# Mutations in a minibinder for UPF0125 protein CGU29_11225

The target is UPF0125 protein CGU29_11225 from Pseudomonadota.

Target sequence: MKIEVIYAGRQRQAIVAVNVEDDASIEAAIRKSGILQQFPEIDLASQKVGIFGKPKPLDTLLKAGDRIEIYRPAMAGARKRSGGDEADSE

Starting binder: QEVDIDYDKMMEALEKSGAFEGESKADDKKNFKKAVKVVAKFGGVSESAVERMAFRNFKNSKTNDRQAMAIFLNYIKNADEEEMKDFIRQVKNQ

Predicted structure:
Amino acid sequence: MKIEVIYAGRQRQAIVAVNVEDDASIEAAIRKSGILQQFPEIDLASQKVGIFGKPKPLDTLLKAGDRIEIYRPAMAGARKRSGGDEADSE
Amino acid sequence: QEVDIDYDKMMEALEKSGAFEGESKADDKKNFKKAVKVVAKFGGVSESAVERMAFRNFKNSKTNDRQAMAIFLNYIKNADEEEMKDFIRQVKNQ
Repeated sequence: MKIEVIYAGRQRQAIVAVNVEDDASIEAAIRKSGILQQFPEIDLASQKVGIFGKPKPLDTLLKAGDRIEIYRPAMAGARKRSGGDEADSE
Repeated sequence: QEVDIDYDKMMEALEKSGAFEGESKADDKKNFKKAVKVVAKFGGVSESAVERMAFRNFKNSKTNDRQAMAIFLNYIKNADEEEMKDFIRQVKNQ
């Protein structure tokens, strides 16, 4: 099945199509796409991913026509609005 | 060349427009147009100028029109205030 993988970094962006096995995971598709080699700054251990705007675990199984989105890293030690008191509202 | 936008209200309007609620690649064109309309409104620029800049920035020899729209949508969804101001500045200066 054909999957798209997108990364919109601050300075460079790309979308890559990849063919994967049925029931391939998000991580498997990302690694097969070559996008990690194209963007060495991507670190899947720390960066969130998603499908059509919805965050998903890396082991999520894909459907045909899905687009995987790799999100930019969170700032070190921050969850955007660190402070603890807004964790549930954010 | 200062851009003055209400970033928080702009992002709220983008979400309310449904531009980020696509469920398939088939939604890319309609959602692109929704996002273009909101960006144009808050940036004080024409929709066609926003579209031209989106394609200038995100279409190349390796992407088709739909893929450029997808990159634009993803970029705008995750843009911080300075990135959004920079995009609108580019639109005004093209």

Every structure and effect described here is predicted by computer rather than measured.

1. Would Gly43→Ala and Asn78→Ser likely loosen the hold of the starting binder, the first reference? Unlikely; the hold is predicted to tighten. Position 43, in helix 2, has no lasting target contact with either residue. In helix 4, Ser78 keeps the backbone hydrogen bond that Asn78 makes with target Arg72. Alanine generally favors a helix more than glycine, but the contacts do not explain the gain. Both mutations enter the reference.

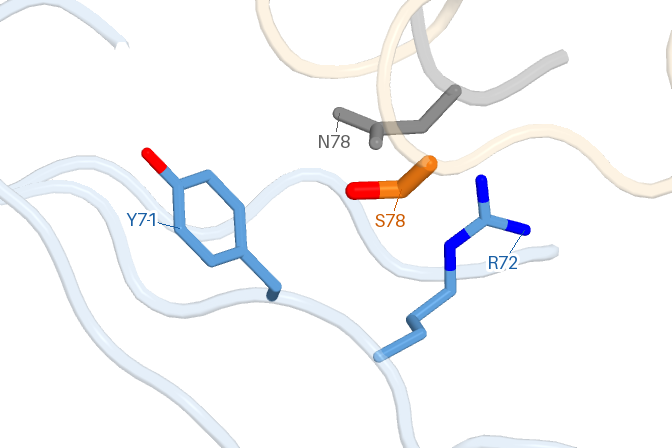
Asn78→Ser near target Tyr71 and Arg72, with the old side chain gray, the new one orange and target residues blue. Only one of the repeated predictions is pictured each time, with dashes for its possible hydrogen bonds; some don't hold up in repeat predictions, and the text doesn't count them.

2. Do Glu21→Arg and Ser78→His tend to improve or spoil predicted binding? They seem to do neither. Loop residue Glu21 only grazes target Phe52, and Arg21 finds no stable partner. His78 trades the backbone hydrogen bond with target Arg72 for packing against target Tyr71, possibly an even exchange. The reference is unchanged.

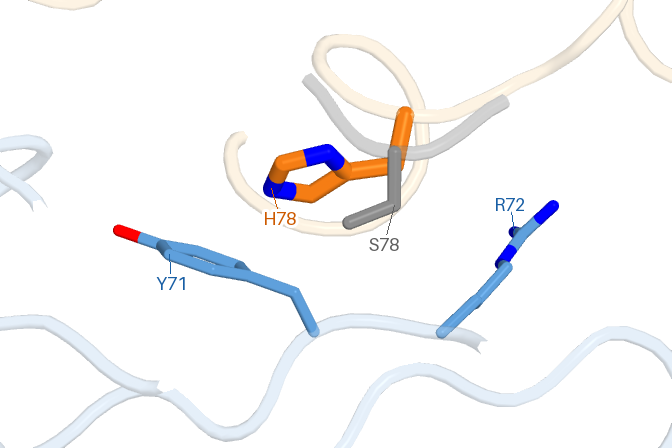
Ser78→His beside target Tyr71 and Arg72.

3. Is predicted binding preserved, improved or reduced following Gln67→Ala and Glu82→Gln? Greatly reduced. From helix 4, Gln67 hydrogen-bonds to target Glu4 and rests against target Ile15, both on strands; alanine hardly reaches either. In helix 5, Gln82 loses the contact Glu82 has with target Lys80. Either loss could matter, and a new salt bridge from binder Lys25 to target Glu4 does not rescue the pair, which is dropped.

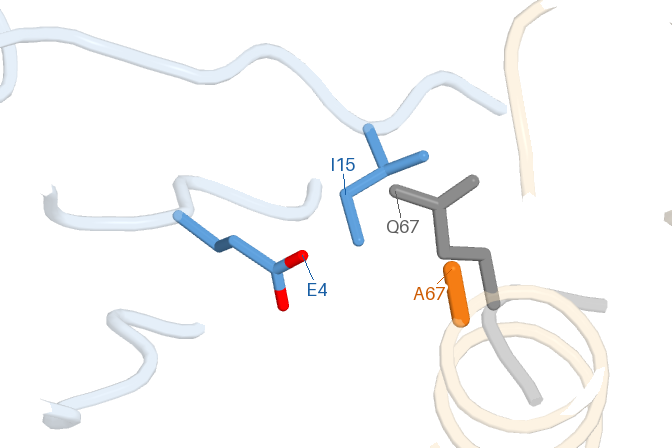
Gln67→Ala with target Glu4 and Ile15.

4. How would you describe the predicted impact of Ile71→Leu and Glu82→Asp on binding? Negative, most likely. Leu71, in helix 4, lies against target Gln13 and Ile15 as isoleucine does, while the shorter Asp82 loses touch with target Lys80. Elsewhere, polar contacts form and binder Lys25 leaves target Gly65. The cost could come from leucine's different branching or aspartate's shorter reach, and neither is kept.

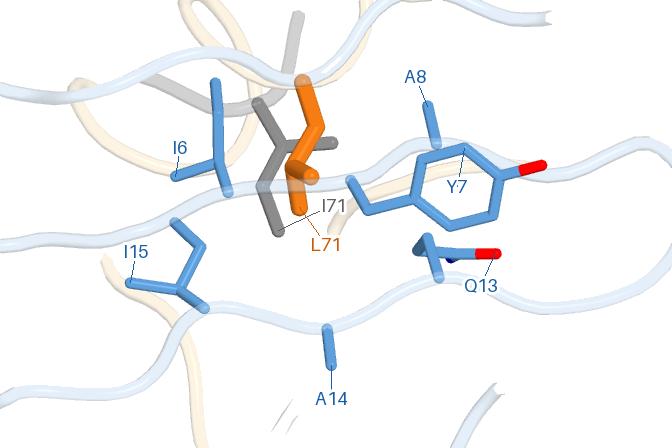
Ile71→Leu among target Ile6, Ala8, Gln13 and Ile15.

5. Could Ile71→Lys boost the binder's predicted affinity? No, it likely reduces it. Lysine still meets target Gln13 and Ile15 and also touches target Ile6, though binder Ala70 loses contact with target Arg67. This lone mutation puts a flexible, charged chain on a largely nonpolar patch, which probably suits compact isoleucine better. Ile71 stays.

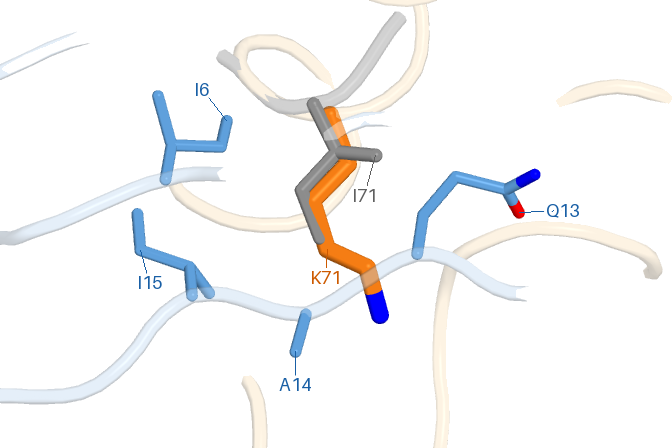
Ile71→Lys facing target Ile6, Gln13 and Ile15.

6. Would Asn57→Gln and Glu83→Tyr likely compromise the binder's hold? Yes, the hold is predicted to weaken. Position 57, in helix 3, goes from no firm contact to brushing target Gln13. In helix 5, Glu83 forms salt bridges with target loop residues Arg10 and Arg72. Tyrosine lies against both but cannot pair with their charges, the likelier source of the loss. The reference stands.

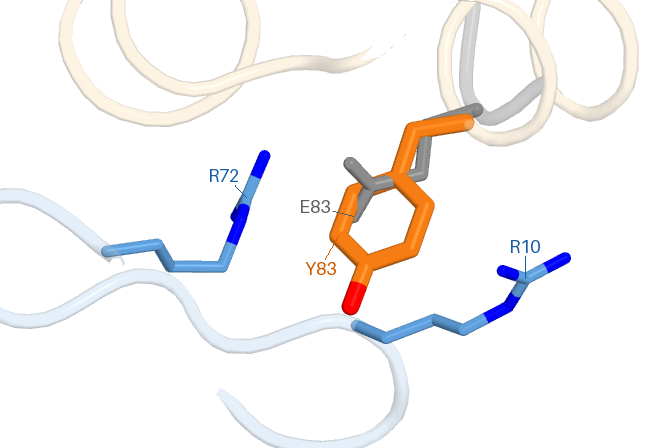
Glu83→Tyr with target Arg10 and Arg72.

7. Does Arg66→Lys tend to improve or spoil predicted binding? It tends to spoil it. Arg66, in helix 4, forms a salt bridge with target Glu4 despite the like charge of target Arg67 nearby. Lys66 holds no persistent contact. Binder Lys25 pairs with Glu4 instead but leaves target Gly65, and binder Lys77 loses a hydrogen bond to the backbone of target Gly53. Arginine's reach and broad charged tip seem to matter beyond charge alone, and it is retained.

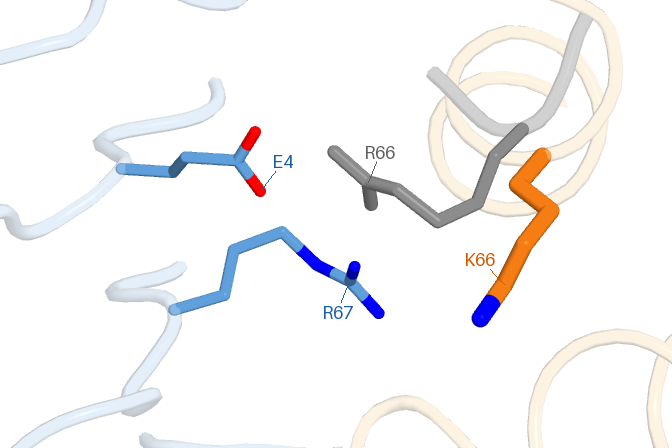
Arg66→Lys near target Glu4 and Arg67.

8. Is predicted binding preserved, improved or reduced following Ala79→Tyr and Asp80→Tyr? Reduced. In the loop after helix 4, Ala79 skims target Arg72 and Asp80 forms a salt bridge with target Arg10. The tyrosines settle instead against the target's C-terminal stretch, Tyr79 on Arg79 and Tyr80 on Met75 and Ala78. That packing apparently cannot replace the charge pair, though bulk may also hurt. Both are discarded.

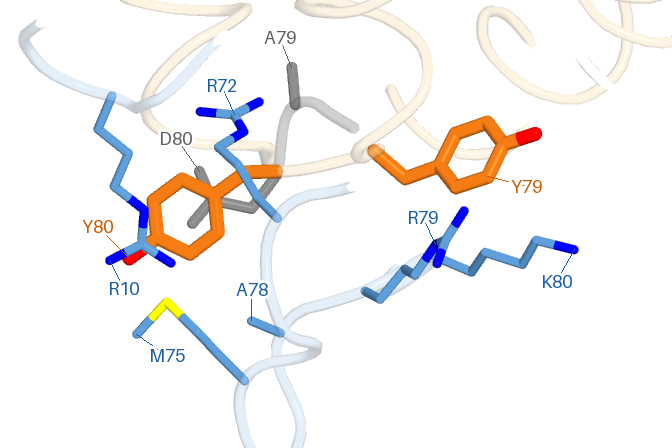
Ala79→Tyr and Asp80→Tyr with target Arg10, Arg72, Met75, Ala78 and Arg79, the old binder laid onto the new pose.

9. How would you describe the predicted impact of Glu2→Pro and Glu23→Asp? Positive, most likely. Position 2 has no settled target contact before or after. In the loop before helix 2, Glu23 only brushes target Phe52, whereas Asp23 forms a salt bridge with target Lys54. The shorter acid may place its charge better, although proline's share is not tested separately. Both join the reference.

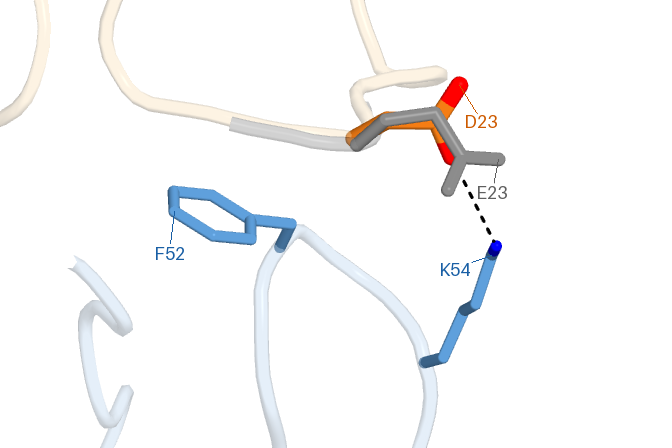
Glu23→Asp near target Phe52 and Lys54.

10. Could Ser24→Tyr and Lys25→Tyr boost predicted affinity? No, they likely reduce it sharply. Loop position 24 just skims target Phe52 either way. Lys25, in helix 2, lies against target Glu4, Phe52 and Gly65. Tyr25 keeps these, adds target Asp66 and Arg67, and hydrogen-bonds to the backbone of Glu4 and Asp66. The richer contacts do not explain the drop; losing a positive charge near acidic residues might. Neither mutation is kept.

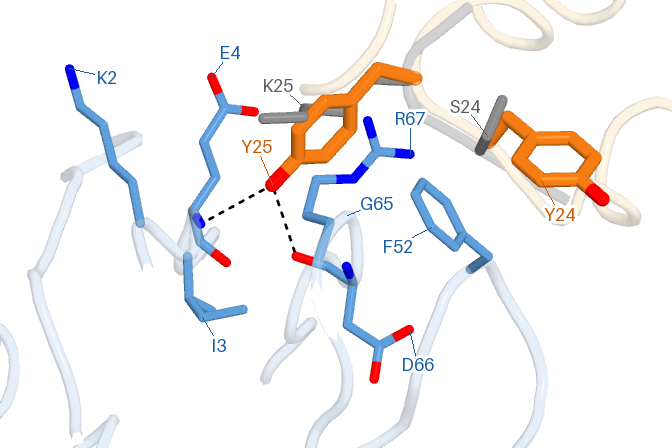
Ser24→Tyr and Lys25→Tyr with target Glu4, Phe52, Gly65, Asp66 and Arg67.

11. Would Ile71→Phe and Tyr75→Gln likely compromise the hold? Yes, a weaker hold is predicted. Phe71 adds target Ala14 to isoleucine's partners, target Ile6, Gln13 and Ile15. One turn along helix 4, Gln75 gives up tyrosine's packing on Gln13 and makes a backbone hydrogen bond with target Arg72. Binder Gln67 loses its hydrogen bond to target Glu4, and binder Asn74 shifts from target Ile6 to Ala8, suggesting that the helix sits differently. The reference stays.

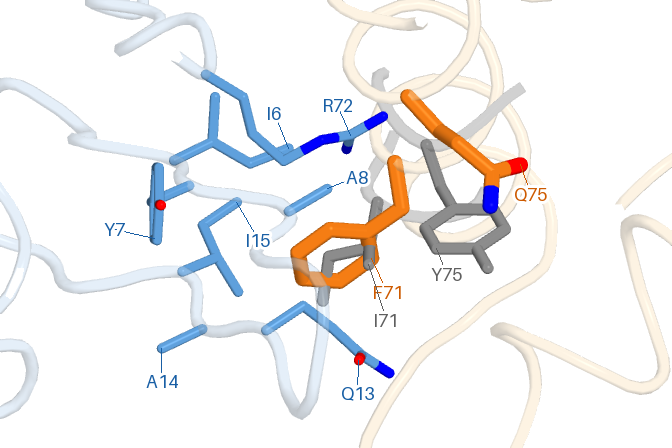
Ile71→Phe and Tyr75→Gln with target Ile6, Gln13, Ala14, Ile15 and Arg72.

12. Do Ile71→Ala and Glu83→Ala tend to improve or spoil predicted binding? They tend to spoil it badly. Ala71 merely grazes target Ile6 and Ala8, where isoleucine sits against target Ile6, Gln13 and Ile15. Ala83 gives up the salt bridges to target Arg10 and Arg72. Nonpolar packing and charge pairing disappear together, so their costs cannot be separated. Both mutations are set aside.

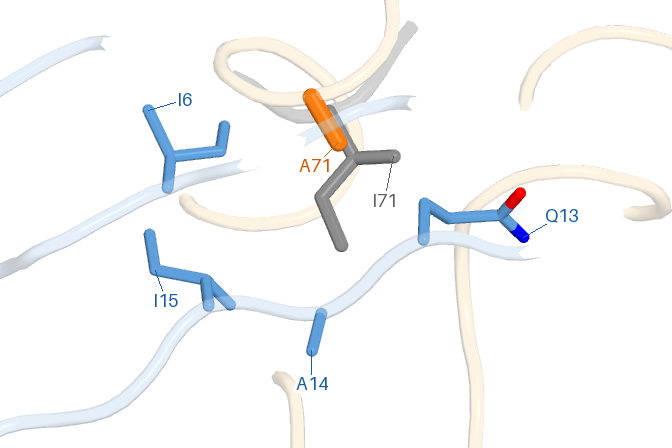
Ile71→Ala opposite target Ile6, Gln13 and Ile15.

13. Is predicted binding preserved, improved or reduced following Phe20→Asn and Tyr75→His? Much reduced. Loop position 20 has only glancing contact with the target around Phe52 and Gly53 in either form. His75 scarcely reaches target Ala8 and Gln13, whereas tyrosine rests on Gln13. The smaller, more polar ring may cover this strand surface poorly, and Phe20 may also support the binder's own fold. Both original residues remain.

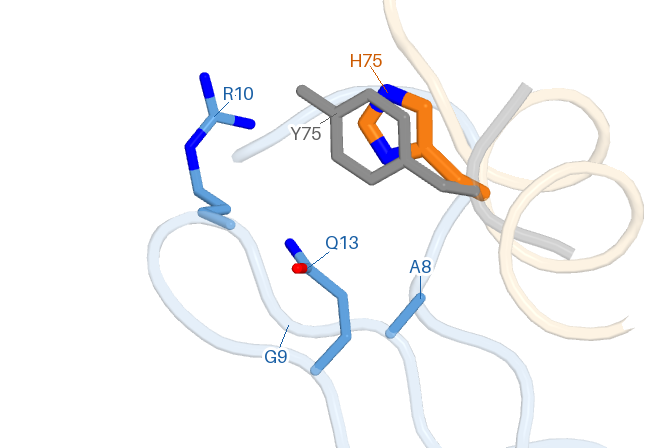
Tyr75→His near target Ala8 and Gln13.

14. How would you describe the predicted impact of Lys25→Gly and Tyr75→Ile? Strongly negative, most likely. Gly25 loses lysine's packing on target Glu4, Phe52 and Gly65, and glycine may loosen helix 2. Ile75 still meets target Gln13, but binder Phe58, in helix 3, no longer does. The salt bridge from binder Asp23 to target Lys54 also breaks, so the disturbance seems to spread beyond the mutated sites. The pair is dropped.

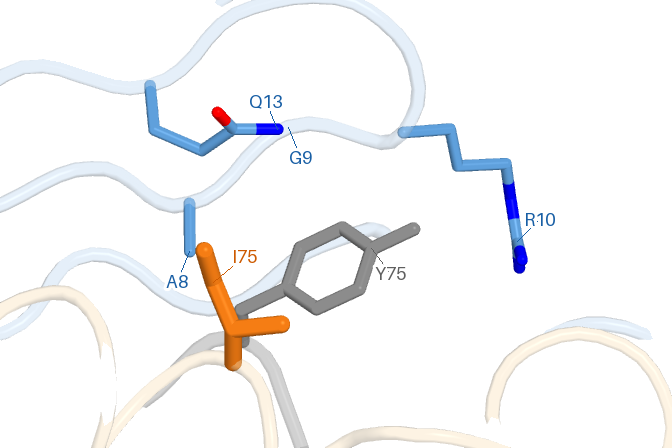
Tyr75→Ile near target Ala8 and Gln13.

15. Could Asp28→Thr and Tyr75→Ala boost predicted affinity? No, they likely cut it steeply. In helix 2, the salt bridge from Asp28 to target Arg67 becomes a hydrogen bond from neutral threonine. Ala75 leaves target Gln13 and only brushes target Ala8. Every replacement of Tyr75 so far accompanies a loss, hinting that its large ring matters, but each comes with a second mutation. The reference is unchanged.

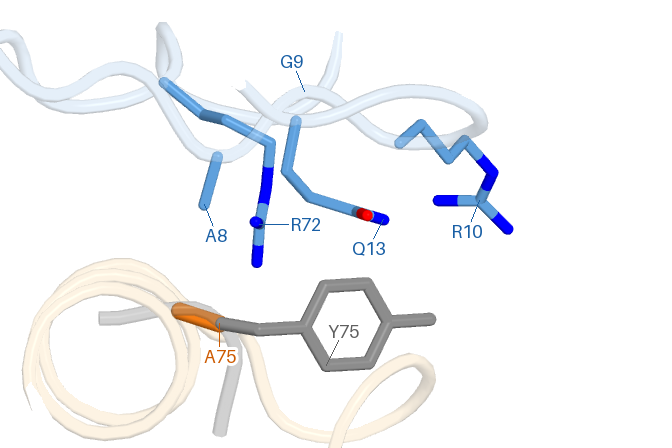
Tyr75→Ala with target Ala8, Gln13 and Arg72.

16. Would Lys25→Leu and Asn74→Ala likely compromise the hold? Yes, it is predicted to loosen. Leu25 stays against target Glu4 and Phe52 but loses both its contact with target Gly65 and the positive charge, and the salt bridge from binder Asp23 to target Lys54 goes too. In helix 4, Ala74 keeps asparagine's contact with target Glu69 but falls short of target Ile6. Either mutation could be responsible, and neither is kept.

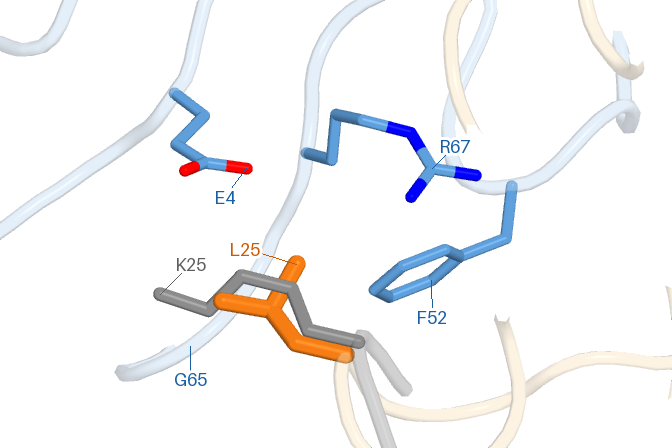
Lys25→Leu with target Glu4, Phe52, Gly65 and Arg67.

17. Do Asp23→Ser and Ile71→Leu tend to improve or spoil predicted binding? They tend to spoil it severely. Uncharged Ser23 cannot form the salt bridge with target Lys54. Leu71 keeps target Gln13 and Ile15 but loses target Ile6, and binder Tyr75 comes away from Gln13. Together with round 4, this suggests that leucine is an imperfect stand-in for isoleucine, though it is never tried alone. The reference stands.

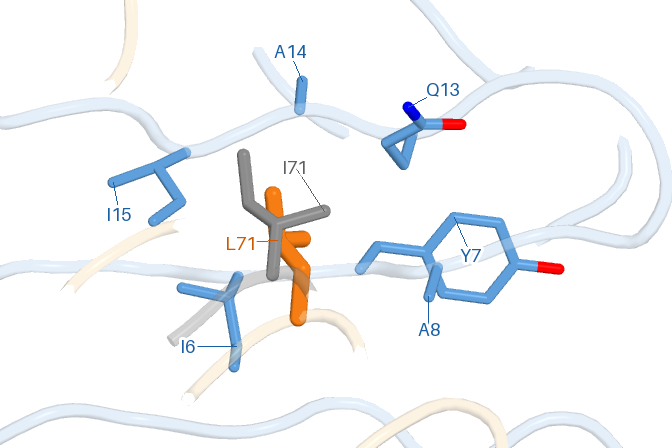
Ile71→Leu against target Ile6, Gln13 and Ile15.

18. Is predicted binding preserved, improved or reduced following Asn74→Leu? Improved. Asn74 touches target Ile6 and Glu69, whereas leucine nestles against target Ile6, Tyr7, Ala8 and Tyr71. A sizable nonpolar side chain probably fills this hydrophobic patch better than an amide or the alanine of round 16. The gain belongs to this one mutation and comes even though binder Lys25 loses contact with target Glu4. Leu74 enters the reference.

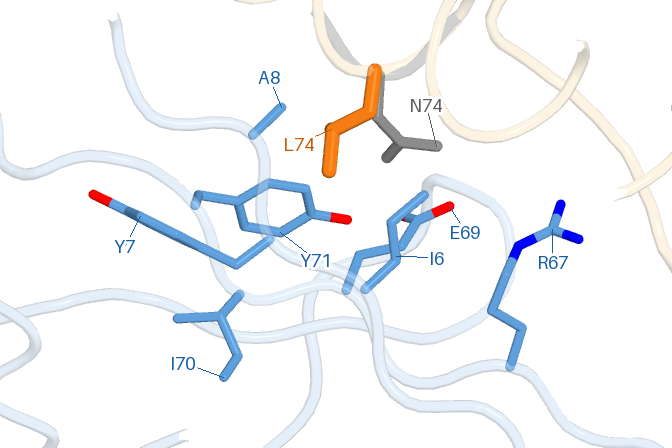
Asn74→Leu among target Ile6, Tyr7, Ala8, Glu69 and Tyr71.

The best design overall is that of round 18, carrying Glu2→Pro, Glu23→Asp, Gly43→Ala, Asn74→Leu and Asn78→Ser. It is predicted to bind far better than the starting binder, and its interface is modelled with confidence.

Final binder: QPVDIDYDKMMEALEKSGAFEGDSKADDKKNFKKAVKVVAKFAGVSESAVERMAFRNFKNSKTNDRQAMAIFLLYIKSADEEEMKDFIRQVKNQ

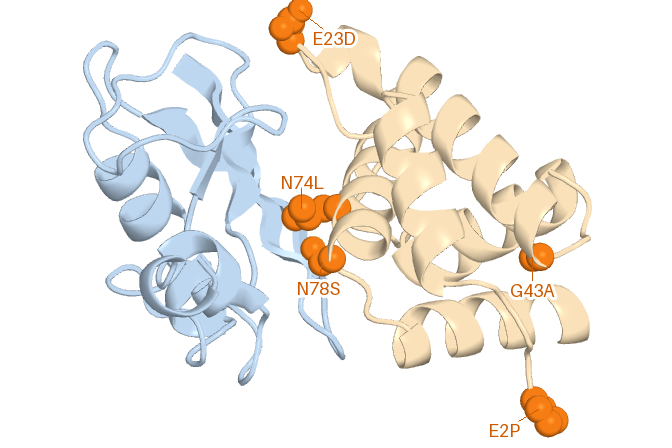
The whole final complex, with the target pale blue, the binder pale orange and side chains that differ from the start as orange spheres.

The predictions favor a binder that lays helix 4 across the target's strands, with branched nonpolar side chains at the center: Ile71 on target Ile6, Gln13 and Ile15, and Leu74 on target Ile6, Tyr7, Ala8 and Tyr71. Beside them, binder Tyr75 and Phe58 cover target Gln13, while binder Arg66 and Gln67 supply long polar side chains for target Glu4.

Around this center, the predictions favor acids facing the target's basic residues: binder Asp23 for Lys54, Asp28 for Arg67, Asp80 for Arg10, and Glu83 for Arg10 and Arg72. Lysine is the preferred residue tried at binder position 25, against target Phe52 and Gly65, while position 78 appears more tolerant.

The clearest mutations to avoid, each tested alone, are Ile71→Lys and Arg66→Lys. Paired mutations also argue, less directly, against neutralizing those acids, trimming Gln67, replacing Tyr75, reshaping Ile71, or crowding the edges of the interface with tyrosines merely to add contact.